# Tuning an antibody Fv against UPF0235 protein Ppha_2415

The target is UPF0235 protein Ppha_2415 from Pelodictyon phaeoclathratiforme.

Target sequence: MIELREKNGSAVFVVKAQPRSSKSRVCGLYNGGLKVNLKAAPVDDAANRECCELFSKLFRIPPSRVHILSGQSSRTKTVMVEGISSKAAALVLEPFG

Starting Fv, numbered sequentially along each chain: VH: QVQLVQSGGGLVQPGGSLRVSCAASGFPVGLFDMDWVRQAPGKGFEWVGRSRRGLDSYTTEYAASVRGRFTISRHTSEDLLYLELNTVKTEDTAVYFCARVLITPTSDLDINLFSKIWGQGTMVTVSS VL: DIQMTQSPSSVSASVGDRVIITCRASQGISDNLAWYQQKPGRAPRLLIYDTDLLKSGVPSRFSGRGSGTEFTLTINSLQPEDFATYYCQQLYSSSTTFGGGTKVEIK

Predicted structure:
């Protein structure tokens, strides 16, 4: 089960990035957060944009509404989806775990 | 908890019409794209069509084999999805499944659609 | 439409066997392939999506691989509950298509 927090009406969760993958994708549940594969190195602005694009597509919101709250240079990132409650996020993420 | 329960179906003569229904339980159906897929007796699966989610104005798309004859619609406030089969042919005989579409986001394509939650299926028999 | 050719159409196997099922696409579909299991009278069950991602709750003896036009589903150490028909599905095009199925039977 994914561990979701809520900050000012926006869901927050942990992402574990697998860098230098051949394809960017959301892989499933991992230790209460989500595992993602990213093509870029985890310390790179490209990796953070890539991560935001994945969740933008999954939640069907603009990339500008997906924020990396911490871990911008880390494989472990804290992600916020602006304007999506933790209840709504749980429905979207239910297929992964 | 989360499920799709189907109803309707049965016997219909060639050229006739029939409606099958799919009721969503445990989730708001309007948040998801929904597919209809059929399986003829002893055969594999054929995708029939898709209704896009409410944010995409519930637009619909159909397989060539049924386009112009079948219609997908929704009663969103009651979490219902419909498939109307019109001008049916014997080759439309199948078990019809509704399915909730999962989007798997990738950097390469708009759509990675696959059915994670399926209804139990509804038999439609077209026989003269 | 993208034609999916699945082989073999059937396989006889014993509990403990390794079973390999292949799907070939008529054009490149990247990693946009899913595998389903169906038992008689039942709706299909999703096993693998996006070529090699195991759906939660599916046993790890199932694995997928491939890319482009050639894809395989492998069942390592077949169990009694694995006797079923297996289908691939391409999700590259919006008019998605399925393989013809592979029936896994008791030898």
């Amino acid at each position: 089960m994914i561990e979701l927090r809520e900050k000012n009406g926006s869901a927050v969760f942990v992402v574990k990035a697998q860098p230098r993958s051949s394809k960017s994708r959301v892989c499933g549940l991992y230790n209460g957060g989500l595992k993602v594969n990213l093509k870029a190195a985890p310390v790179d602005d490209a990796a953070n944009r890539e991560c935001c694009e994945l969740f933008s597509k999954l939640f069907r919101i603009p990339p500008s509404r997906v924020h990396i709250l911490s871990g911008q240079s880390s494989r472990t990132k804290t992600v916020m989806v602006e304007g999506i409650s933790s209840k709504a996020a749980a429905l979207v993420l239910e297929p992964f775990g | 908890q989360v499920q799709l329960v189907q109803s309707g179906g049965g016997l219909v003569q060639p050229g006739g019409s029939l409606r099958v229904s799919c009721a969503a339980s445990g989730f708001p159906v309007g948040l998801f794209d929904m597919d209809w897929v059929r399986q003829a007796p002893g055969k594999g699966f054929e995708w029939v069509g898709r209704s896009r989610r409410g944010l995409d104005s519930y637009t619909t798309e159909y397989a060539a084999s049924v386009r112009g004859r079948f219609t997908i619609s929704r009663h969103t406030s009651e979490d219902l999805l419909y498939l109307e089969l019109n001008t049916v042919k014997t080759e439309d005989t199948a078990v019809y499944f509704c399915a909730r579409v999962l989007i798997t986001p990738t950097s390469d394509l708009d759509i990675n659609l696959f059915s994670k939650i399926w209804g139990q299926g509804t038999m439609v028999t077209v026989s003269s | 439409d993208i034609q999916m050719t699945q082989s073999p159409s059937s396989v006889s196997a014993s509990v403990g066997d390794r079973v390999i099922i292949t799907c070939r696409a008529s054009q490149g579909i990247s990693d946009n392939l899913a595998w389903y299991q169906q038992k008689p009278g039942r709706a299909p069950r999703l096993l693998i999506y996006d070529t090699d991602l195991l759906k939660s709750g599916v046993p790890s003896r199932f694995s997928g691989r491939g890319s482009g036009t050639e894809f395989t589903l492998t069942i390592n150490s077949l169990q009694p509950e694995d006797f079923a028909t297996y289908y691939c599905q391409q999700l590259y095009s919006s008019s998605t298509t399925f393989g013809g199925g592979t029936k896994v039977e008791i030898k």

All structures and outcomes here come from computation, and none was measured experimentally.

## 1. VH F32Y/S107A

Q: Does binding rise after VH F32Y/S107A?

A: No, it is predicted to fall, so the starting design remains the running best. VH F32 only grazes target L91, and VH S107 brushes target S24, K39 and K57. With a hydroxyl added at one site and removed at the other, the mutant has no reliable modelled placement. Such light contacts do not explain the loss.

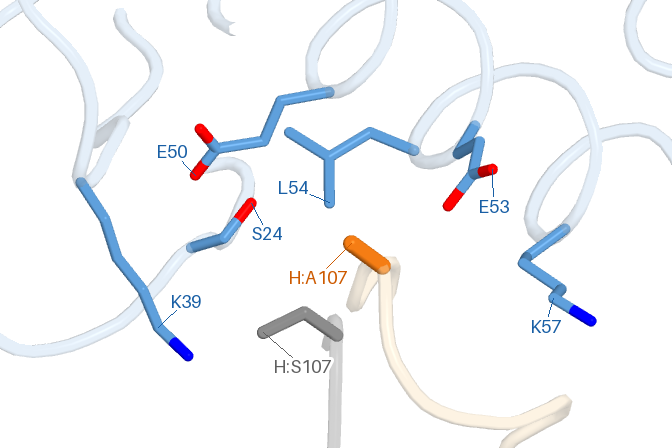
VH S107A, with the old side chain gray, the new one orange, and target residues including S24, K39 and K57 blue. The close-ups each come from a single predicted structure, whose polar contacts are dashed; the discussion ignores those that don't recur across predictions.

## 2. VH F32L/R100Y

Q: Could VH F32L/R100Y give the target a stronger partner than the running best?

A: No, the prediction is an equivalent one, and the pair is dropped. VH R100 gives up its salt bridge to target E94, while both new side chains rest against target L91. VL L53 also loses touch with target C27. The added hydrophobic packing may roughly repay these losses.

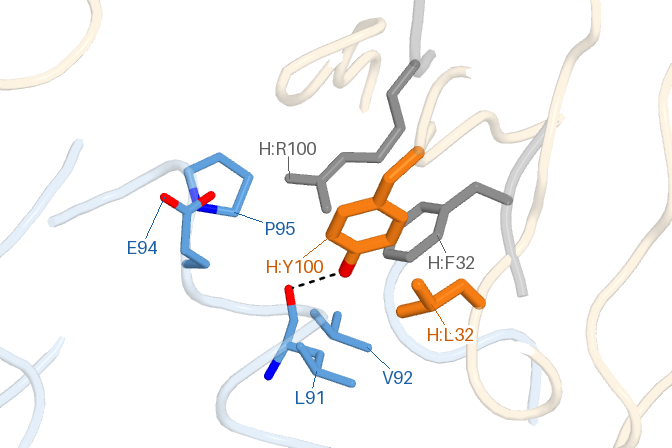
VH F32L/R100Y with target L91, V92, E94 and P95.

## 3. VH R100K

Q: What consequence does VH R100K have for binding?

A: Essentially none is predicted, and arginine stays. Lysine keeps the positive charge but exchanges the salt bridge with target E94 for a hydrogen bond to the backbone of target L91, apparently an even trade.

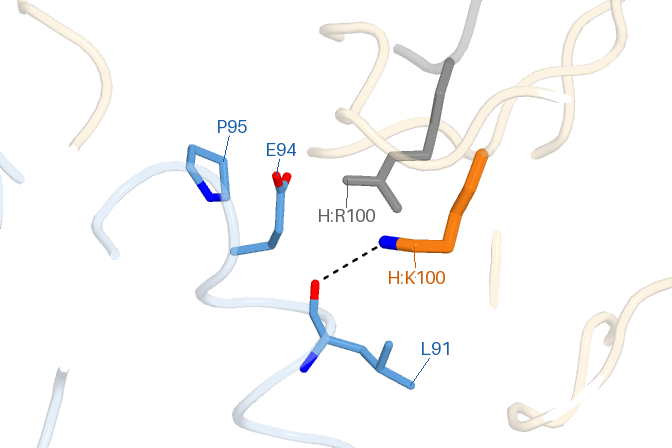
VH R100K with target L91, E94 and P95.

## 4. VH R53K/I103V

Q: What should we predict for target engagement after VH R53K/I103V?

A: Probably weaker engagement, so neither substitution is kept. VH R53 and I103 both lie against target R60, the arginine despite its matching charge, and the mutant cannot be placed with confidence. Lysine may retain the repulsion while both smaller side chains offer less packing, though their effects cannot be separated.

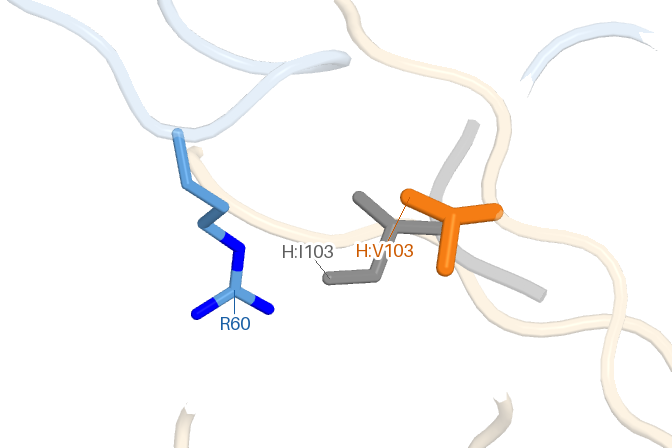
VH I103V with target R60.

## 5. VH S107R

Q: How's binding affected by VH S107R?

A: It isn't, really, in the prediction, and serine stays. The serine touches the target only lightly, and the long arginine finds no lasting partner. The Fv shifts, letting VH R53 hydrogen-bond to the backbone of target F59. That may offset losing the VH T106 backbone bond to target K57 and the VL L53 contact with target C27.

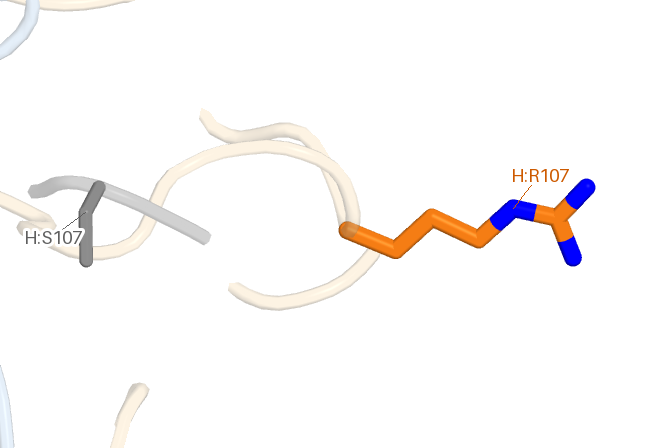
VH S107R, with the old binder overlaid on the new pose and no target residue close enough to draw.

## 6. VH D33H/R53I

Q: Does binding rise after VH D33H/R53I?

A: No, predicted binding falls, and the pair is discarded. VH D33 forms a salt bridge with target R60, and VH R53 leans on the same residue. The mutant finds no convincing binding arrangement. Histidine and a branched hydrophobe may suit this charged spot poorly, but either substitution could be responsible.

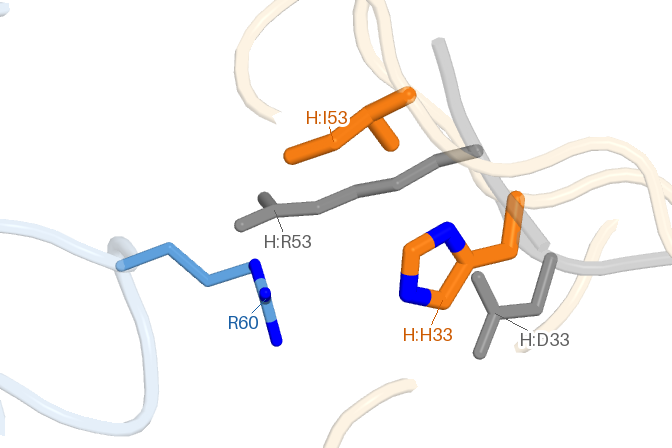
VH D33H/R53I with target R60.

## 7. VH T106D

Q: Could you check whether VH T106D makes a stronger partner than the running best?

A: It is predicted to make a weaker one, so threonine stays. VH T106 in CDR-H3 hydrogen-bonds to target K57 through its backbone, and the mutant's placement is uncertain. Mutant 5 loses that bond without penalty, so the trouble may instead be the cost of burying a charge or a change in loop shape.

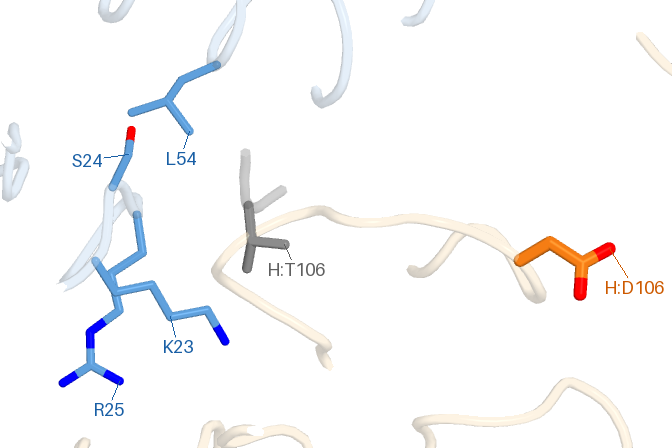
VH T106D overlaid on the earlier pose, with target K23, S24, R25 and L54.

## 8. VL D50I/L53R

Q: What consequence does VL D50I/L53R have for binding?

A: Predicted binding becomes weaker, and both originals stay. VL D50 forms salt bridges with target K23 and R25, plus a backbone hydrogen bond to R25, while VL L53 lies against target R25 and C27. No dependable pose emerges for the mutant. Removing an acid and adding a base beside this positive patch plausibly spoils the charge match.

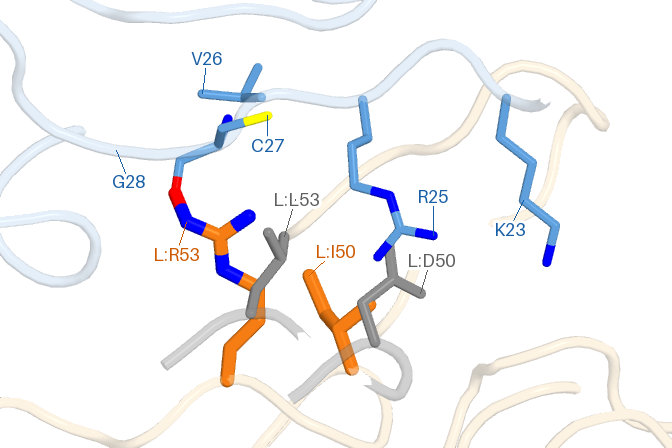
VL D50I/L53R with target residues including K23, R25 and C27.

## 9. VL D31S

Q: What should we expect for target engagement after VL D31S?

A: Probably stronger engagement, and this mutant becomes the running best. VL D31 packs against target K23 and forms a salt bridge with it, whereas serine makes a hydrogen bond. Elsewhere, the VH L109 backbone gains a hydrogen bond to target K57. Since VL D50 already pairs with target K23, a small neutral partner may suffice and let the Fv settle better.

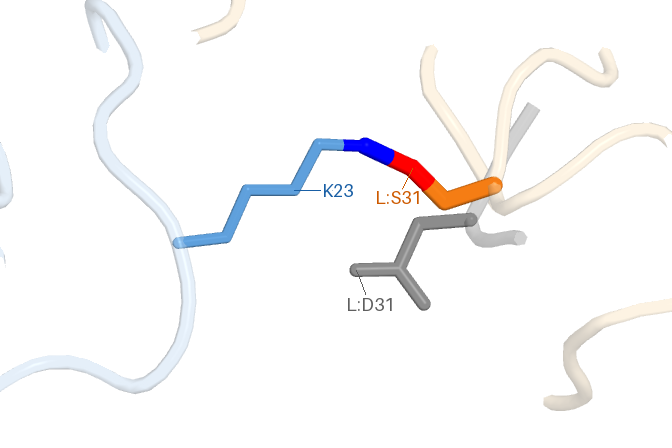
VL D31S with target K23.

## 10. VH S107G/VL D50E

Q: How's binding affected by VH S107G/VL D50E?

A: Negatively, by prediction, so the pair is dropped. In the new running best, VH S107 nestles against target S24 and hydrogen-bonds to its backbone through both backbone and hydroxyl. Glycine holds no stable contact. VL E50 keeps the backbone bond to target R25 but loses the salt bridges to target K23 and R25, perhaps because it is too long.

VL S30 gains a hydrogen bond to target K23, while VH L109 loses its bond to target K57. Either substitution could account for the decline.

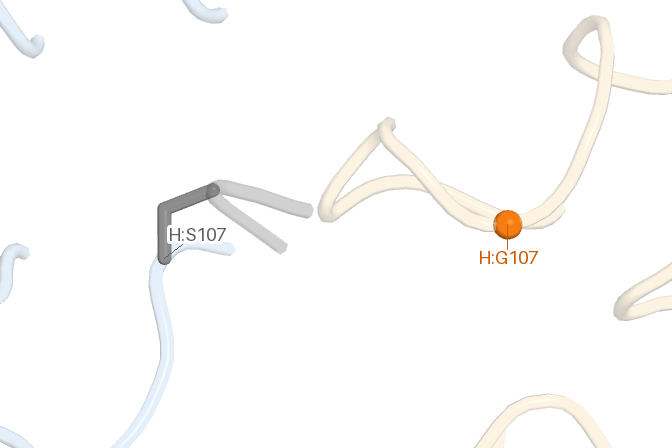
VH S107G, with the old binder overlaid on the new pose and no target residue near enough to show.

## 11. VH S107A

Q: Does binding rise after VH S107A alone?

A: No, it is computed to fall, and serine is retained. Alanine preserves the backbone-to-backbone bond with target S24 but loses the side-chain bond and the packing. VL D50 also loses its backbone bond to target R25, and VL L53 leaves target C27. This isolated substitution suggests that the hydroxyl helps seat the Fv along this stretch.

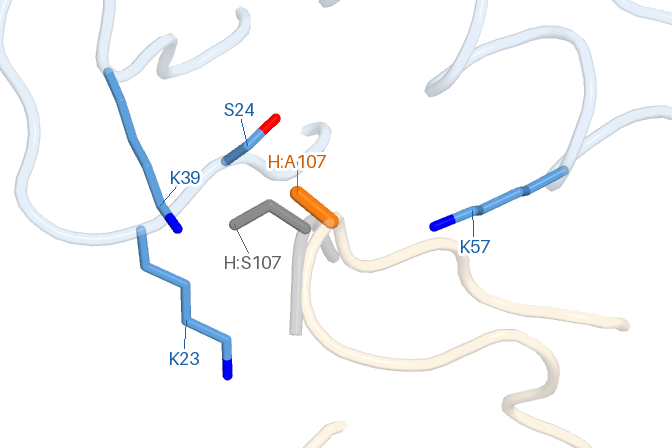
VH S107A with target K23, S24, K39 and K57.

## 12. VH F32W/P105L

Q: Would VH F32W/P105L give the target a stronger partner than the running best?

A: No, a far weaker one is predicted, and it is set aside. VH F32 now rests on target L91, and VH P105 fits against the target helix at L54, K57 and L58. The mutant has no trustworthy docked position. Both replacements are bulkier, and leucine also frees a backbone that proline restrains, so crowding or altered loop shape could be responsible.

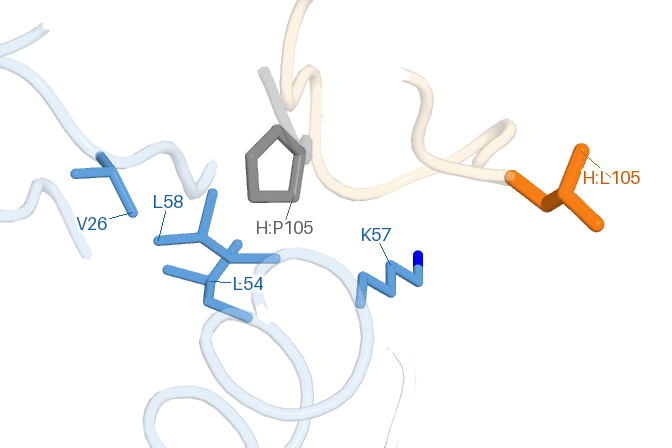
VH P105L overlaid on the earlier pose, with target V26, L54, K57 and L58.

## 13. VH R53Q/L102V

Q: What does VH R53Q/L102V do to binding?

A: Predicted binding becomes stronger, and both substitutions join VL D31S in the running best. VH R53 hydrogen-bonds to the backbone of target F59 and R60, but presses a positive charge against R60. Neutral glutamine only skims that residue. VH V102 keeps leucine's contact with target P95.

VH L55 now packs against target R60, while the VH D33 salt bridge and VH I103 packing there disappear, as does the VH F32 contact with target L91. Relief of repulsion may outweigh these losses, although neither substitution is tested alone.

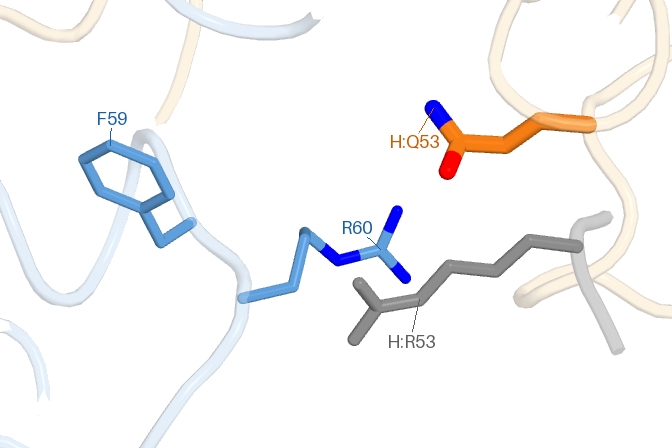
VH R53Q with target F59 and R60.

## 14. VH F32Y/S57G

Q: What should we predict for target engagement after VH F32Y/S57G?

A: Probably weaker engagement, so the running best stands. VH F32 grazes target L91, and tyrosine merely brushes target A88, L91 and V92. VH position 57 makes no persistent target contact with either residue. Glycine might loosen CDR-H2, but the contacts leave this result unexplained.

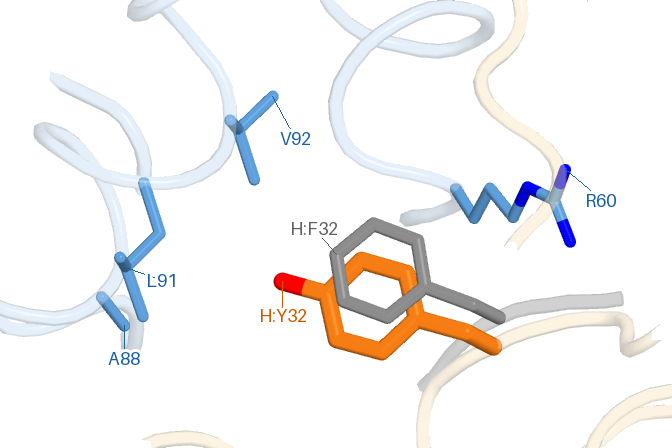
VH F32Y with target R60, A88, L91 and V92, the old binder overlaid on the new pose.

## 15. VH L55P/S107A

Q: How's binding affected by VH L55P/S107A?

A: Negatively in the model, and neither substitution carries forward. Proline loses the packing of VH L55 against target R60. VH A107 touches target E50 instead of hydrogen-bonding to target S24. VH L31 also slips off target L91, and VH P105 off target L54, suggesting a disturbance that spreads across the interface.

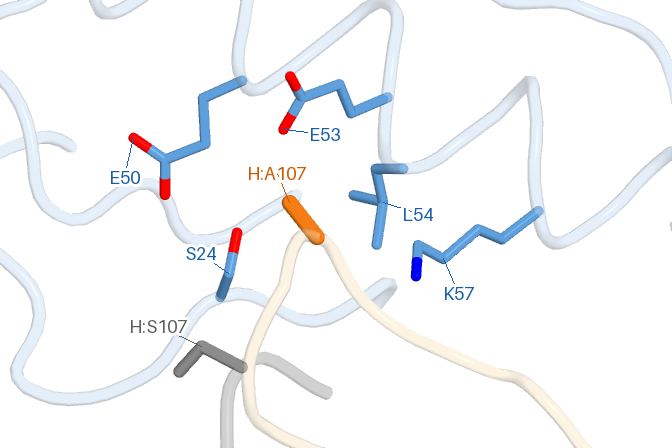
VH S107A with target residues including S24, E50 and L54, the old binder overlaid on the new pose.

## 16. VH F27I/VL Y49F

Q: Does binding rise after VH F27I/VL Y49F?

A: No, predicted binding stays flat, and the pair is not adopted. VH F27 has no regular target contact, and isoleucine only just reaches target L91. In the framework, VL Y49 skims target C27 and F96, whereas phenylalanine packs against target F96. That gain may be cancelled by VH L31 losing its contact with target L91.

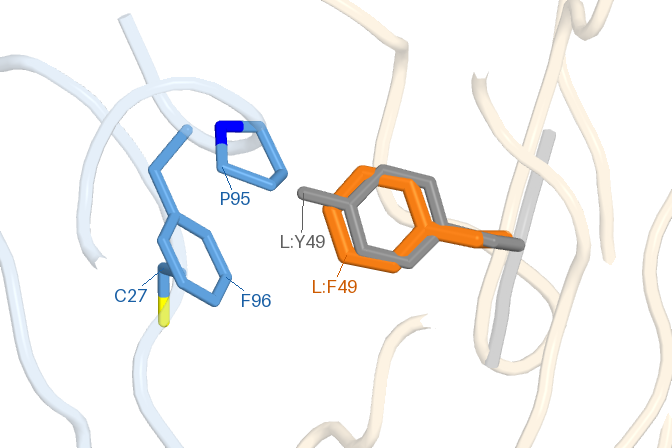
VL Y49F with target C27, P95 and F96.

## 17. VH L31M/K116D

Q: Could you check whether VH L31M/K116D makes a stronger partner than the running best?

A: Yes, a far stronger one is predicted, and it becomes the running best. Flexible methionine extends the VH L31 contact with target L91 to include V92. VH K116 gives up a salt bridge to target E94, along with its packing and hydrogen bond at target P95. The aspartate even sits near the like charge of target E94.

Nearby, however, VH V102 and F114 gain packing against target F96, and VL K55 hydrogen-bonds to the target P95 backbone. Better coverage of this hydrophobic helix may outweigh the charge penalty, though the credit belongs to the pair.

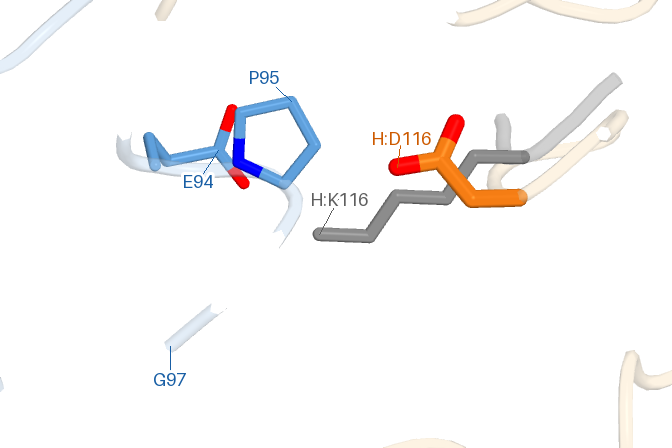
VH K116D with target E94, P95 and G97.

## 18. VH F32Y/S107A

Q: What consequence does VH F32Y/S107A have for binding in this new background?

A: Binding is predicted to weaken, so the pair is rejected again. VH Y32 keeps phenylalanine's packing against target P95 and adds a hydrogen bond to the target L91 backbone. However, VH A107 loses serine's hydrogen bonds to target S24, and VH V102 leaves target F96. Mutant 11 suggests that alanine contributes to the decline.

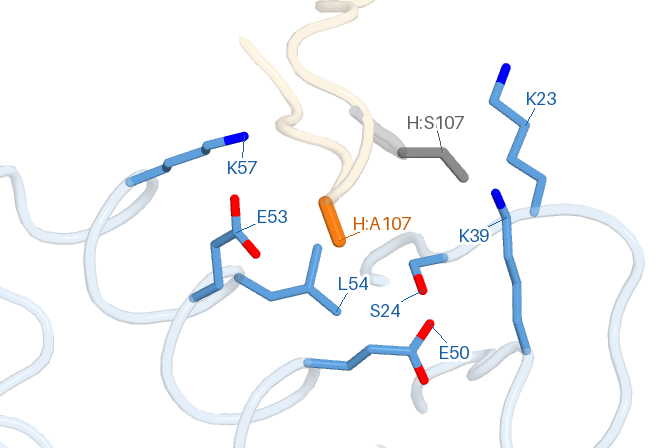
VH S107A with target residues including S24, E53, L54 and K57.

## The final design

The overall best is mutant 17, carrying VH L31M/R53Q/L102V/K116D and VL D31S. It has a confidently modelled interface and is predicted to bind far better than the start.

Final sequence: VH: QVQLVQSGGGLVQPGGSLRVSCAASGFPVGMFDMDWVRQAPGKGFEWVGRSRQGLDSYTTEYAASVRGRFTISRHTSEDLLYLELNTVKTEDTAVYFCARVVITPTSDLDINLFSDIWGQGTMVTVSS VL: DIQMTQSPSSVSASVGDRVIITCRASQGISSNLAWYQQKPGRAPRLLIYDTDLLKSGVPSRFSGRGSGTEFTLTINSLQPEDFATYYCQQLYSSSTTFGGGTKVEIK

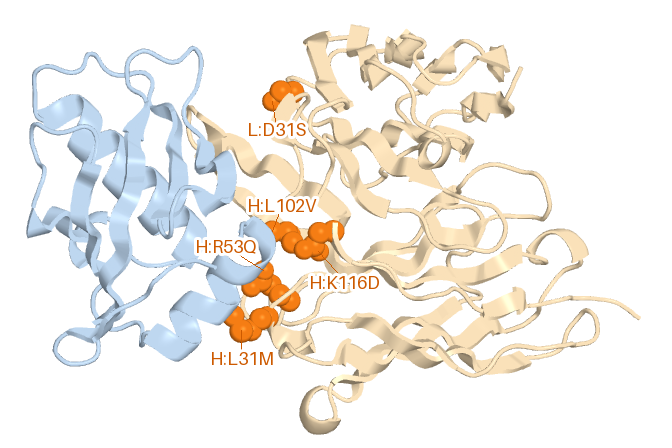
The whole final complex, with the target pale blue, the binder pale orange and side chains that differ from the start as orange spheres.

## What this target wants

The predictions favor hydrophobic coverage of target L91, V92, P95 and F96, supplied by VH P28, M31, F32, V102, T104 and F114. VH R100 pairs with target E94, though other contacts can replace that bridge in the starting design. Compact VH P105 covers target L54, K57 and L58.

On the target's basic patch, they favor acids at VL D50 and D52 for R25, with VL L53 packing alongside. VL D50 and small, neutral VL S31 share target K23. VH S107 offers a hydroxyl to the target S24 backbone, and VH D108 pairs with target K39. Target R60 is best served by hydrophobic VH L55, acidic VH D56 and neutral VH Q53.

The predictions argue against VH S107A and T106D individually. With less certainty, because the evidence comes from paired substitutions, they also discourage enlarging VH F32 or replacing VH L55, VH P105 or VL D50. They do not favor preserving every salt bridge, since each improvement here gives one up while gaining contacts elsewhere.